# Nanobody edits at a helical site on a DUF3572 protein

An arginine, long and positively charged, stands out from a largely helical site that is otherwise rich in alanine, proline and other nonpolar residues. The site belongs to the target, a DUF3572 domain-containing protein from Alphaproteobacteria, and the binder is a nanobody (VHH) of 112 residues. All structures and changes in binding described here are computed, and none is measured.

Target sequence: MPNRRTPNTEESEIIALKALGFLAADPDRLERFLALTGMTPQAIRPLAADPMFLGGVLDHLLSDQTLLLVFAETAGLTPGGIEAARASLPGAANDF

Starting nanobody: EVQLVESGGGLVQAGGSLRLSCVASGITVEDSILAWYRQPPGNERDWVATIFLEETGYADSVKGRFTVSRDNAKNTLYLQMNSLEPEDTATYYCWDTFDKIWGQGTLVTVSS

Here is the predicted structure of the unmutated complex.
């Protein structure tokens, strides 16, 4: 019965920013994210406003079920809500 | 040109409270990944707490007792420490993850 709201782009960016904060606020989570993406911490600041990067942050969570469930519980979201937020940001599978 | 200056450390009895401050210059605390670390005597620096955007994280040993926060108008990071234990005795440091800058540290001594 899926007549729940799909987040708009702005709501999805807010969810992704919370996800970024969740990752960055724990040194082990941040280290893993940086290692998997090949980034330095300095790269985060200019990219935090970039919707393409924010989509990638949600991709990181969606690829790790344990991390996804912890974030979802902390943020008061469902995994399905996070998937919907990812789908409204650029770089989703059907953008090309 | 980035500087971090901690203050607020001192001697306190177990069960007491302290608030540490870290005044930043050359950066904006609102946009930074800022953290508190502590170095117990004769030991390495251990992570305590981090704040970034609206999110905070804490080491298990301090959860529920310590609160990290910031005041953007004063460009200052805080650590509120409650229910202090002798094991919390350490030099506390402010850390800027983006610029890789440490503050000079402030000593907290918790007596039993």

Numbering is sequential along each chain and follows no antibody scheme. In the starting model, the binder's CDR1 loop hydrogen-bonds to target Arg45 and rests on Ala24. CDR2 covers target residues from Lys18 to Ala25, with a salt bridge from binder Glu55 to Lys18. CDR3 lies against target Pro41, Gln42, Ile44 and Arg45, and framework Trp47 meets target Asp26 and Pro27.

Each design makes one edit to the binder and is compared with the reference, the best design up to that point. The starting nanobody is the first reference.

## Ile33Ser

In the computational screen, Ile33Ser is predicted to weaken binding. Ile33 in CDR1 packs against target Ala24, which the smaller, polar serine only grazes. Binder Phe52 gains contact with target Gly21, but binder Thr97 leaves target Pro41. The loss of nonpolar bulk over the alanine probably accounts for the decline.

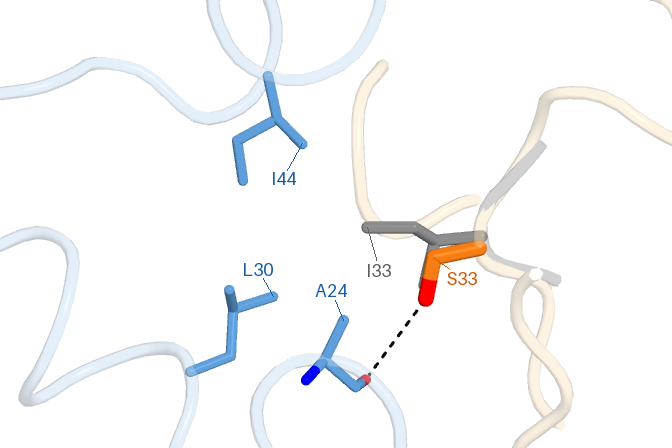
Ile33Ser near target Ala24, Leu30 and Ile44, with the old side chain in gray, the new one in orange and target residues in blue. Only one of the repeated predictions is pictured each time, with dashes for its possible hydrogen bonds; the discussion ignores those that don't recur across predictions.

## Ile33Thr

Carrying Ile33Thr, the binder is predicted to be severely impaired relative to the reference. Threonine keeps isoleucine's branched shape but is shorter and bears a hydroxyl, and the model cannot place this design reliably. Both polar replacements suggest that target Ala24 suits a hydrophobic partner, although nothing here explains why threonine fares worse than serine.

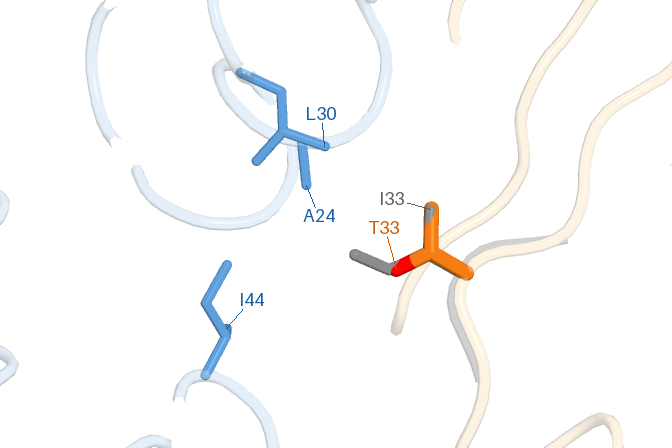
Ile33Thr beside target Ala24, Leu30 and Ile44.

## Leu53Ser

Leu53Ser is expected to make the nanobody a looser binder than the reference. Leu53 in CDR2 only brushes target Leu17, and serine holds no consistent contact with the target. So marginal a contact hardly explains the result, though side-chain bulk may help support the loop.

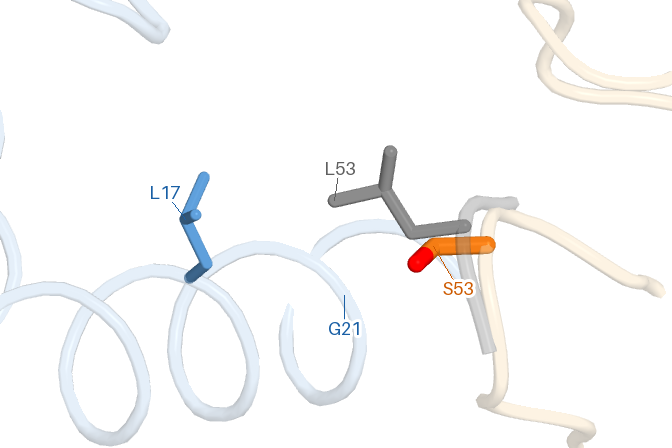
Leu53Ser with target Leu17 and Gly21.

## Phe98Trp

Phe98Trp is flagged by the prediction as probably looser than the reference. Phe98 in CDR3 packs against target Pro41, Ile44 and Arg45, and makes a backbone hydrogen bond to Gln42. Tryptophan keeps all of these except Ile44. Binder Phe52 also loses target Ile44, and binder Ser32 loses its hydrogen bond to Arg45, suggesting that the larger ring disturbs its neighbours.

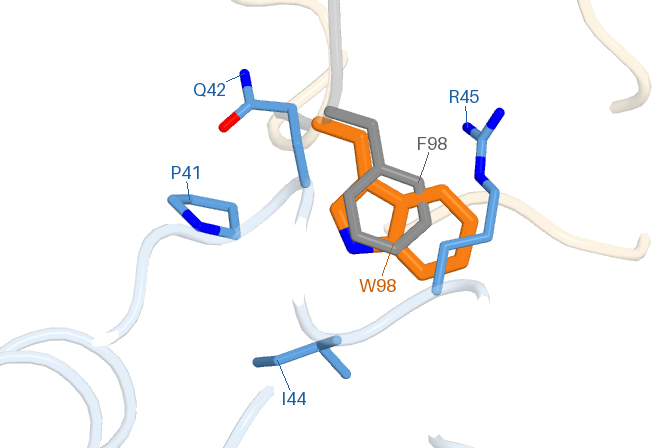
Phe98Trp among target Pro41, Gln42, Ile44 and Arg45.

## Phe98Tyr

After Phe98Tyr, the binder is predicted to bind more tightly. Tyrosine retains the packing against target Pro41 and Arg45 and the backbone hydrogen bond to Gln42, and it now packs against Gln42 in place of Ile44. A ring of the original size with a polar tip plausibly suits a patch that combines proline with glutamine and arginine.

The edit is carried forward as the new reference. In this model, binder Asp31 forms a salt bridge with target Arg45, Leu53 packs against target Leu17, and Glu55 rests on target Gly21 without its bridge to Lys18.

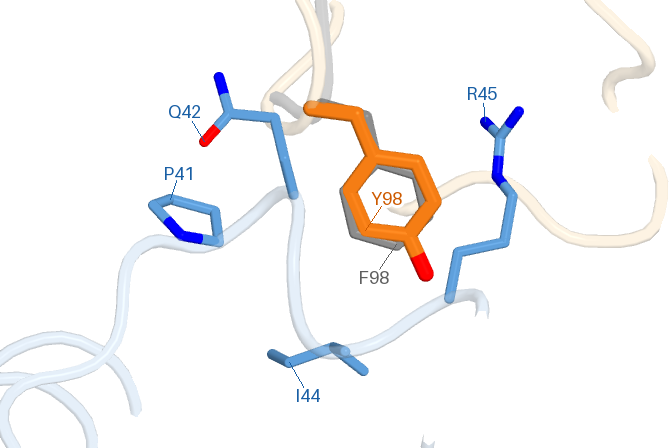
Phe98Tyr among target Pro41, Gln42, Ile44 and Arg45.

## Leu53Tyr

The screen predicts that Leu53Tyr leaves binding about unchanged. Leucine packs against target Leu17, whereas tyrosine finds no lasting contact, so that packing appears dispensable. Taken with the serine result, this suggests that a sizeable side chain matters more here than direct contact. The reference keeps Leu53.

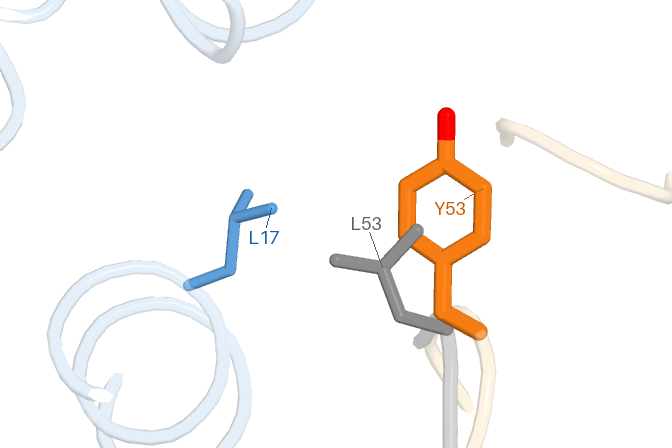
Leu53Tyr next to target Leu17.

## Phe52His

With Phe52His, modelled binding is strongly impaired. Phe52 in CDR2 lies across target Leu20, Gly21, Ala24 and Ile44, a nonpolar surface where glycine and alanine leave room for a ring. The histidine design yields no trustworthy bound structure. Its smaller, more polar ring is probably a poor cover for this surface.

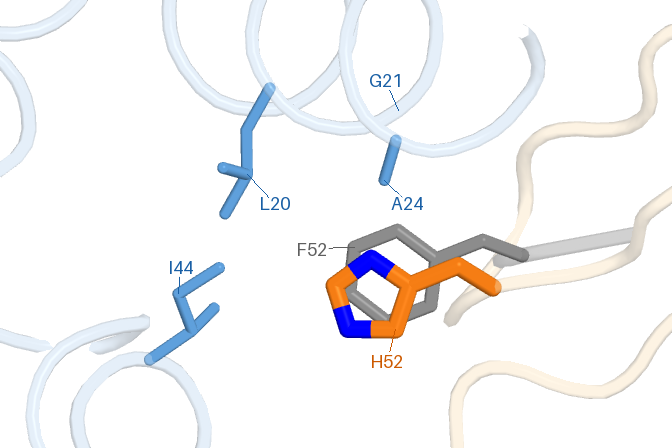
Phe52His over target Leu20, Gly21, Ala24 and Ile44.

## Phe52Ile

By prediction, Phe52Ile makes the nanobody a much looser binder than the reference. The model again fails to settle on a binding arrangement, so no new contacts can be assigned. Hydrophobicity alone seems insufficient, as a branched side chain cannot reproduce the broad, flat face that phenylalanine presents to target Gly21 and Ala24.

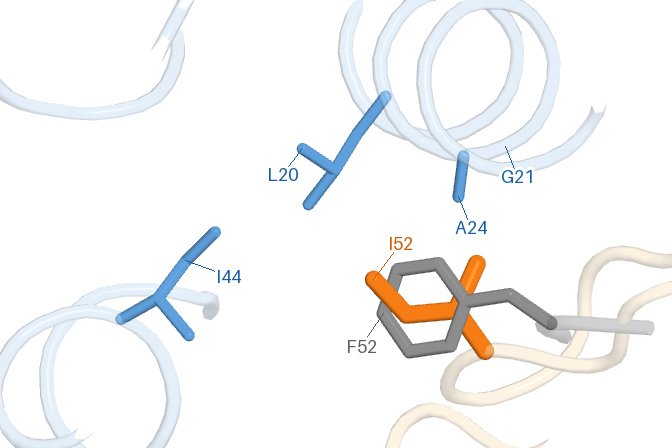
Phe52Ile over target Leu20, Gly21, Ala24 and Ile44.

## Asp31Leu

The computation flags Asp31Leu as probably far looser than the reference. Asp31 in CDR1 both packs against target Arg45 and forms a salt bridge with it. Leucine still packs there and makes a backbone hydrogen bond to the arginine, but it carries no charge. Replacing an acid with a hydrocarbon beside this positive residue is a plausible cause.

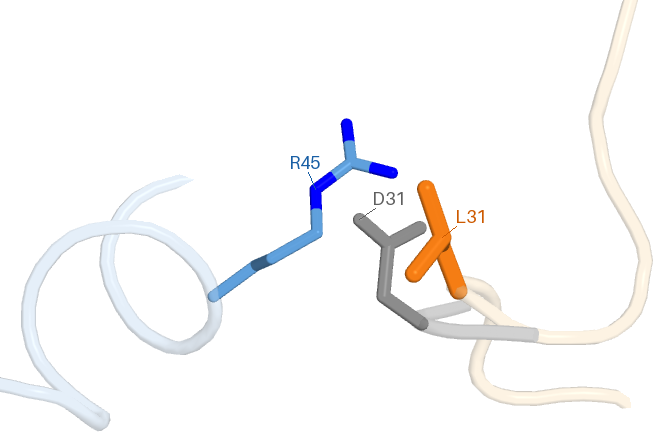
Asp31Leu beside target Arg45.

## Glu55Val

After Glu55Val, the binder is expected to bind far more loosely. Glu55 in CDR2 rests on target Gly21. Valine keeps that contact and adds Ala25, while binder Asp31 loses its salt bridge to target Arg45. The extra packing does not compensate, perhaps because the edit removes a negative charge near target Lys18.

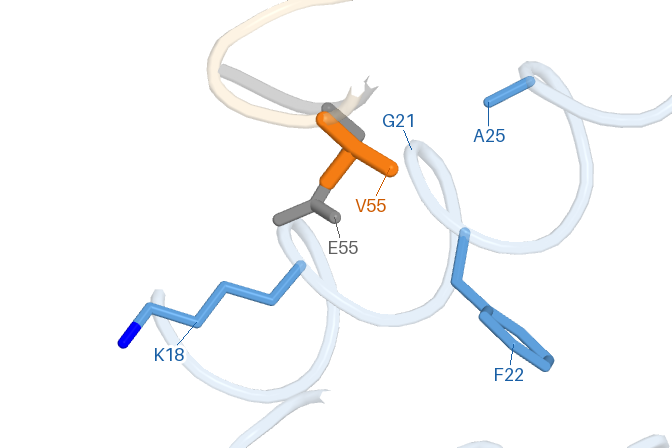
Glu55Val near target Lys18, Gly21, Phe22 and Ala25.

## Tyr98Lys

In the screen, Tyr98Lys is predicted to weaken binding greatly. Lysine keeps only the packing against target Gln42, giving up Pro41, Arg45 and the backbone hydrogen bond. Binder Leu53 also parts from target Leu17. A flexible chain probably cannot replace the ring's packing, and its positive charge may be repelled by Arg45.

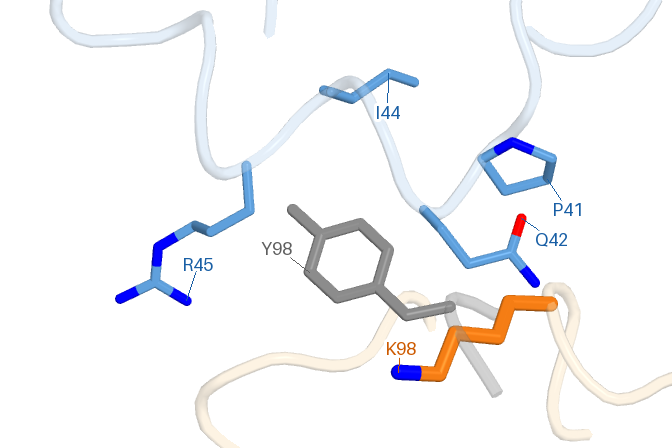
Tyr98Lys among target Pro41, Gln42, Ile44 and Arg45.

## Gly57Ser

Carrying Gly57Ser, the binder is markedly impaired in predicted binding. Gly57 in CDR2 just reaches target Ala25, and serine packs against it. Binder Thr50 gains a hydrogen bond to the Ala25 backbone, and Glu55 gains packing with target Lys18. However, binder Trp47 loses target Asp26, Phe52 loses Ile44, and Leu53 loses Leu17. Even a small side chain here appears to shift how the nanobody sits.

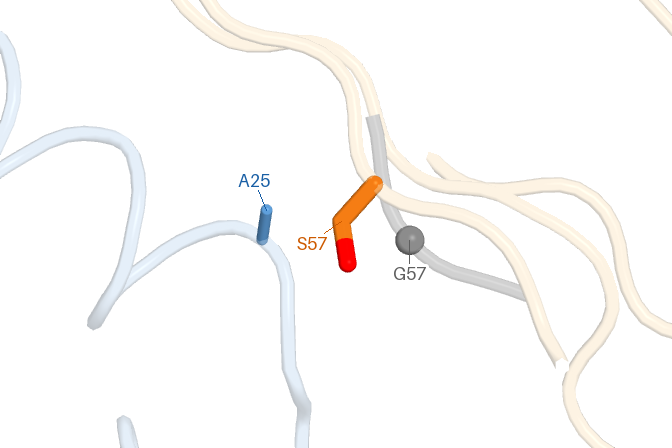
Gly57Ser next to target Ala25.

## Phe52Tyr

Phe52Tyr is predicted to make the nanobody a tighter binder than the reference. Tyrosine keeps the packing on target Leu20, Gly21 and Ala24 but no longer packs against Ile44. Unlike histidine and isoleucine, it preserves the six-membered aromatic ring that this surface seems to need. No hydrogen bond appears for the hydroxyl, so the contacts leave the gain unexplained. The edit is carried forward, and the reference becomes Phe52Tyr + Phe98Tyr.

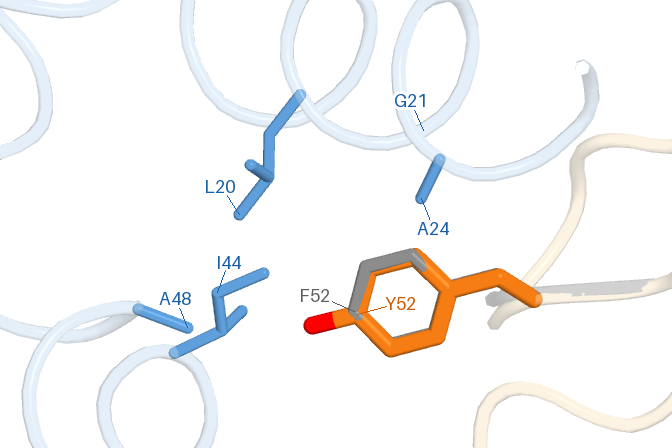
Phe52Tyr with target Leu20, Gly21, Ala24, Ile44 and Ala48.

## Thr97Asp

Thr97Asp is flagged in the modelling as probably much looser than the reference. Thr97 in CDR3 packs against target Pro41, whereas aspartate only skims Pro41 and Leu30. Binder Ile33 gains contact with target Leu30, which does not offset the change. A carboxylate between nonpolar residues likely sheds water without finding a charged partner.

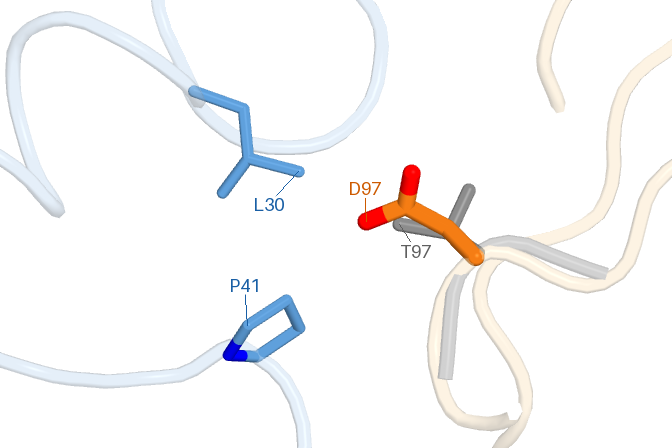
Thr97Asp near target Leu30 and Pro41.

## Gly57Val

After Gly57Val, predicted binding is far looser. A branched side chain replaces the glycine that sits close to target Ala25, and no dependable model of the complex emerges. As with serine, the result suggests either too little room or a backbone shape that only glycine adopts comfortably.

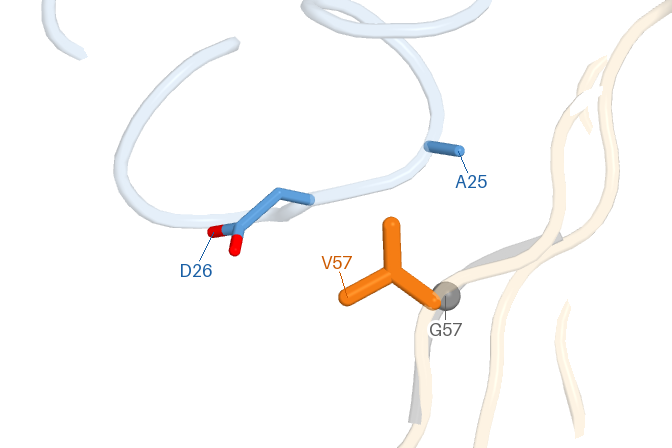
Gly57Val beside target Ala25 and Asp26.

## Asp31Glu

The screen predicts essentially unchanged binding for Asp31Glu. The longer glutamate keeps no stable contact with the target, so the salt bridge to Arg45 disappears, as does the hydrogen bond from binder Ser32. The bridge itself therefore seems unnecessary. What separates both acids from leucine may be negative charge, or simply polarity, near the arginine. The reference keeps Asp31.

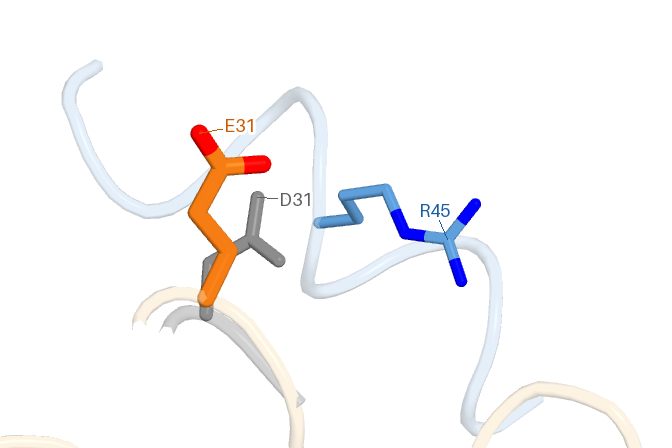
Asp31Glu beside target Arg45.

## Gly57Asn

With Gly57Asn, the binder is expected to be badly impaired relative to the reference. Its position on the target is too uncertain to show what replaces glycine's light contact with Ala25. Asparagine often tolerates backbone angles typical of glycine, so the result tentatively points to crowding, which also fits serine and valine.

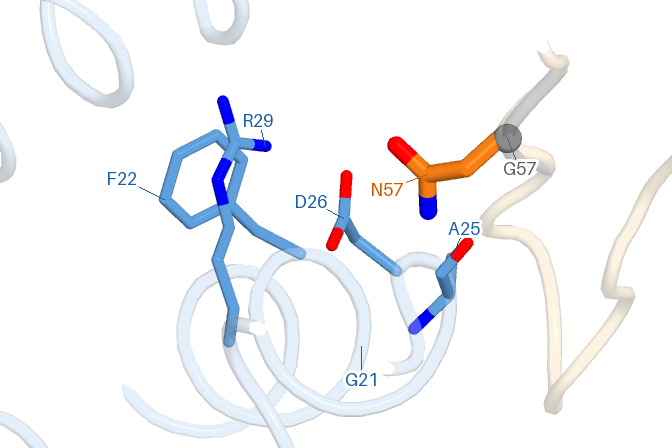
Gly57Asn laid onto the earlier design's pose, with target Gly21, Phe22, Ala25, Asp26 and Arg29.

## Glu55Trp

According to the model, Glu55Trp makes the nanobody a far looser binder than the reference. Glutamate packs only against target Gly21, while tryptophan also reaches Leu17 and Lys18. Binder Tyr52 loses Gly21 and Leu53 loses Leu17, so the large ring seems to take over its neighbours' contacts. Like valine, it also removes the acid near Lys18, a possible shared cause.

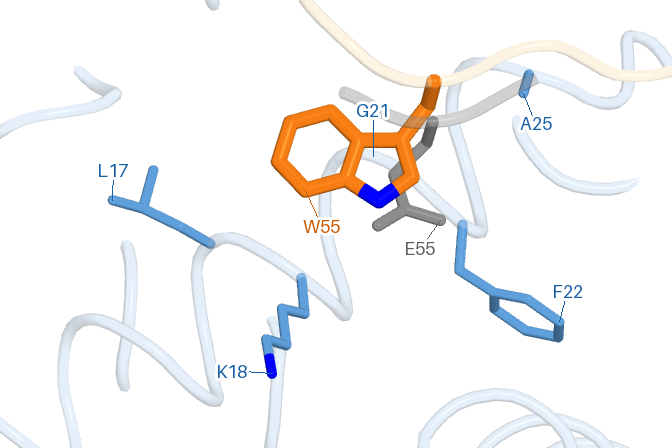
Glu55Trp near target Leu17, Lys18, Gly21, Phe22 and Ala25.

## Final design: Phe52Tyr + Phe98Tyr

The best design overall carries Phe52Tyr + Phe98Tyr. It is predicted to bind far better than the starting nanobody, and its interface is modelled with confidence.

Final sequence: EVQLVESGGGLVQAGGSLRLSCVASGITVEDSILAWYRQPPGNERDWVATIYLEETGYADSVKGRFTVSRDNAKNTLYLQMNSLEPEDTATYYCWDTYDKIWGQGTLVTVSS

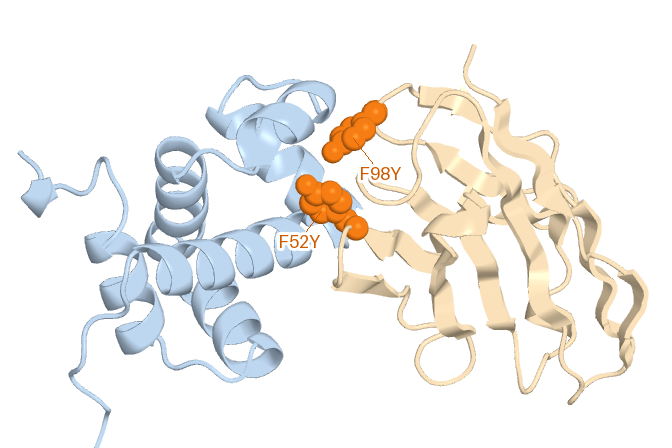
The whole final complex, with the target in pale blue, the binder in pale orange and the side chains of Phe52Tyr + Phe98Tyr as orange spheres.

## What the target wants from a binder

The predictions favor an interface built on aromatic rings at binder positions 52 and 98, with tyrosine the best residue tried at each. Tyr52 covers target Leu20, Gly21 and Ala24, while Tyr98 lies against Pro41, Gln42 and Arg45. Histidine and isoleucine are disfavored at 52, and tryptophan and lysine at 98.

Around these rings, the models prefer hydrophobic Ile33 over target Ala24, uncharged Thr97 against Pro41, and a sizeable residue such as leucine or tyrosine at 53. They favor aspartate or glutamate at 31, near target Arg45, and glutamate at 55, near Lys18, although neither needs a steady salt bridge. Binder Ser32, Trp47 and Thr50 also contact the target but are not varied.

The edits to avoid are small polar residues at 33 or 53, hydrophobic replacements for the acids, aspartate at 97, and a side chain in place of Gly57. Added contact is no guarantee of improvement: at 55 and 57 it comes with losses elsewhere and much weaker predicted binding.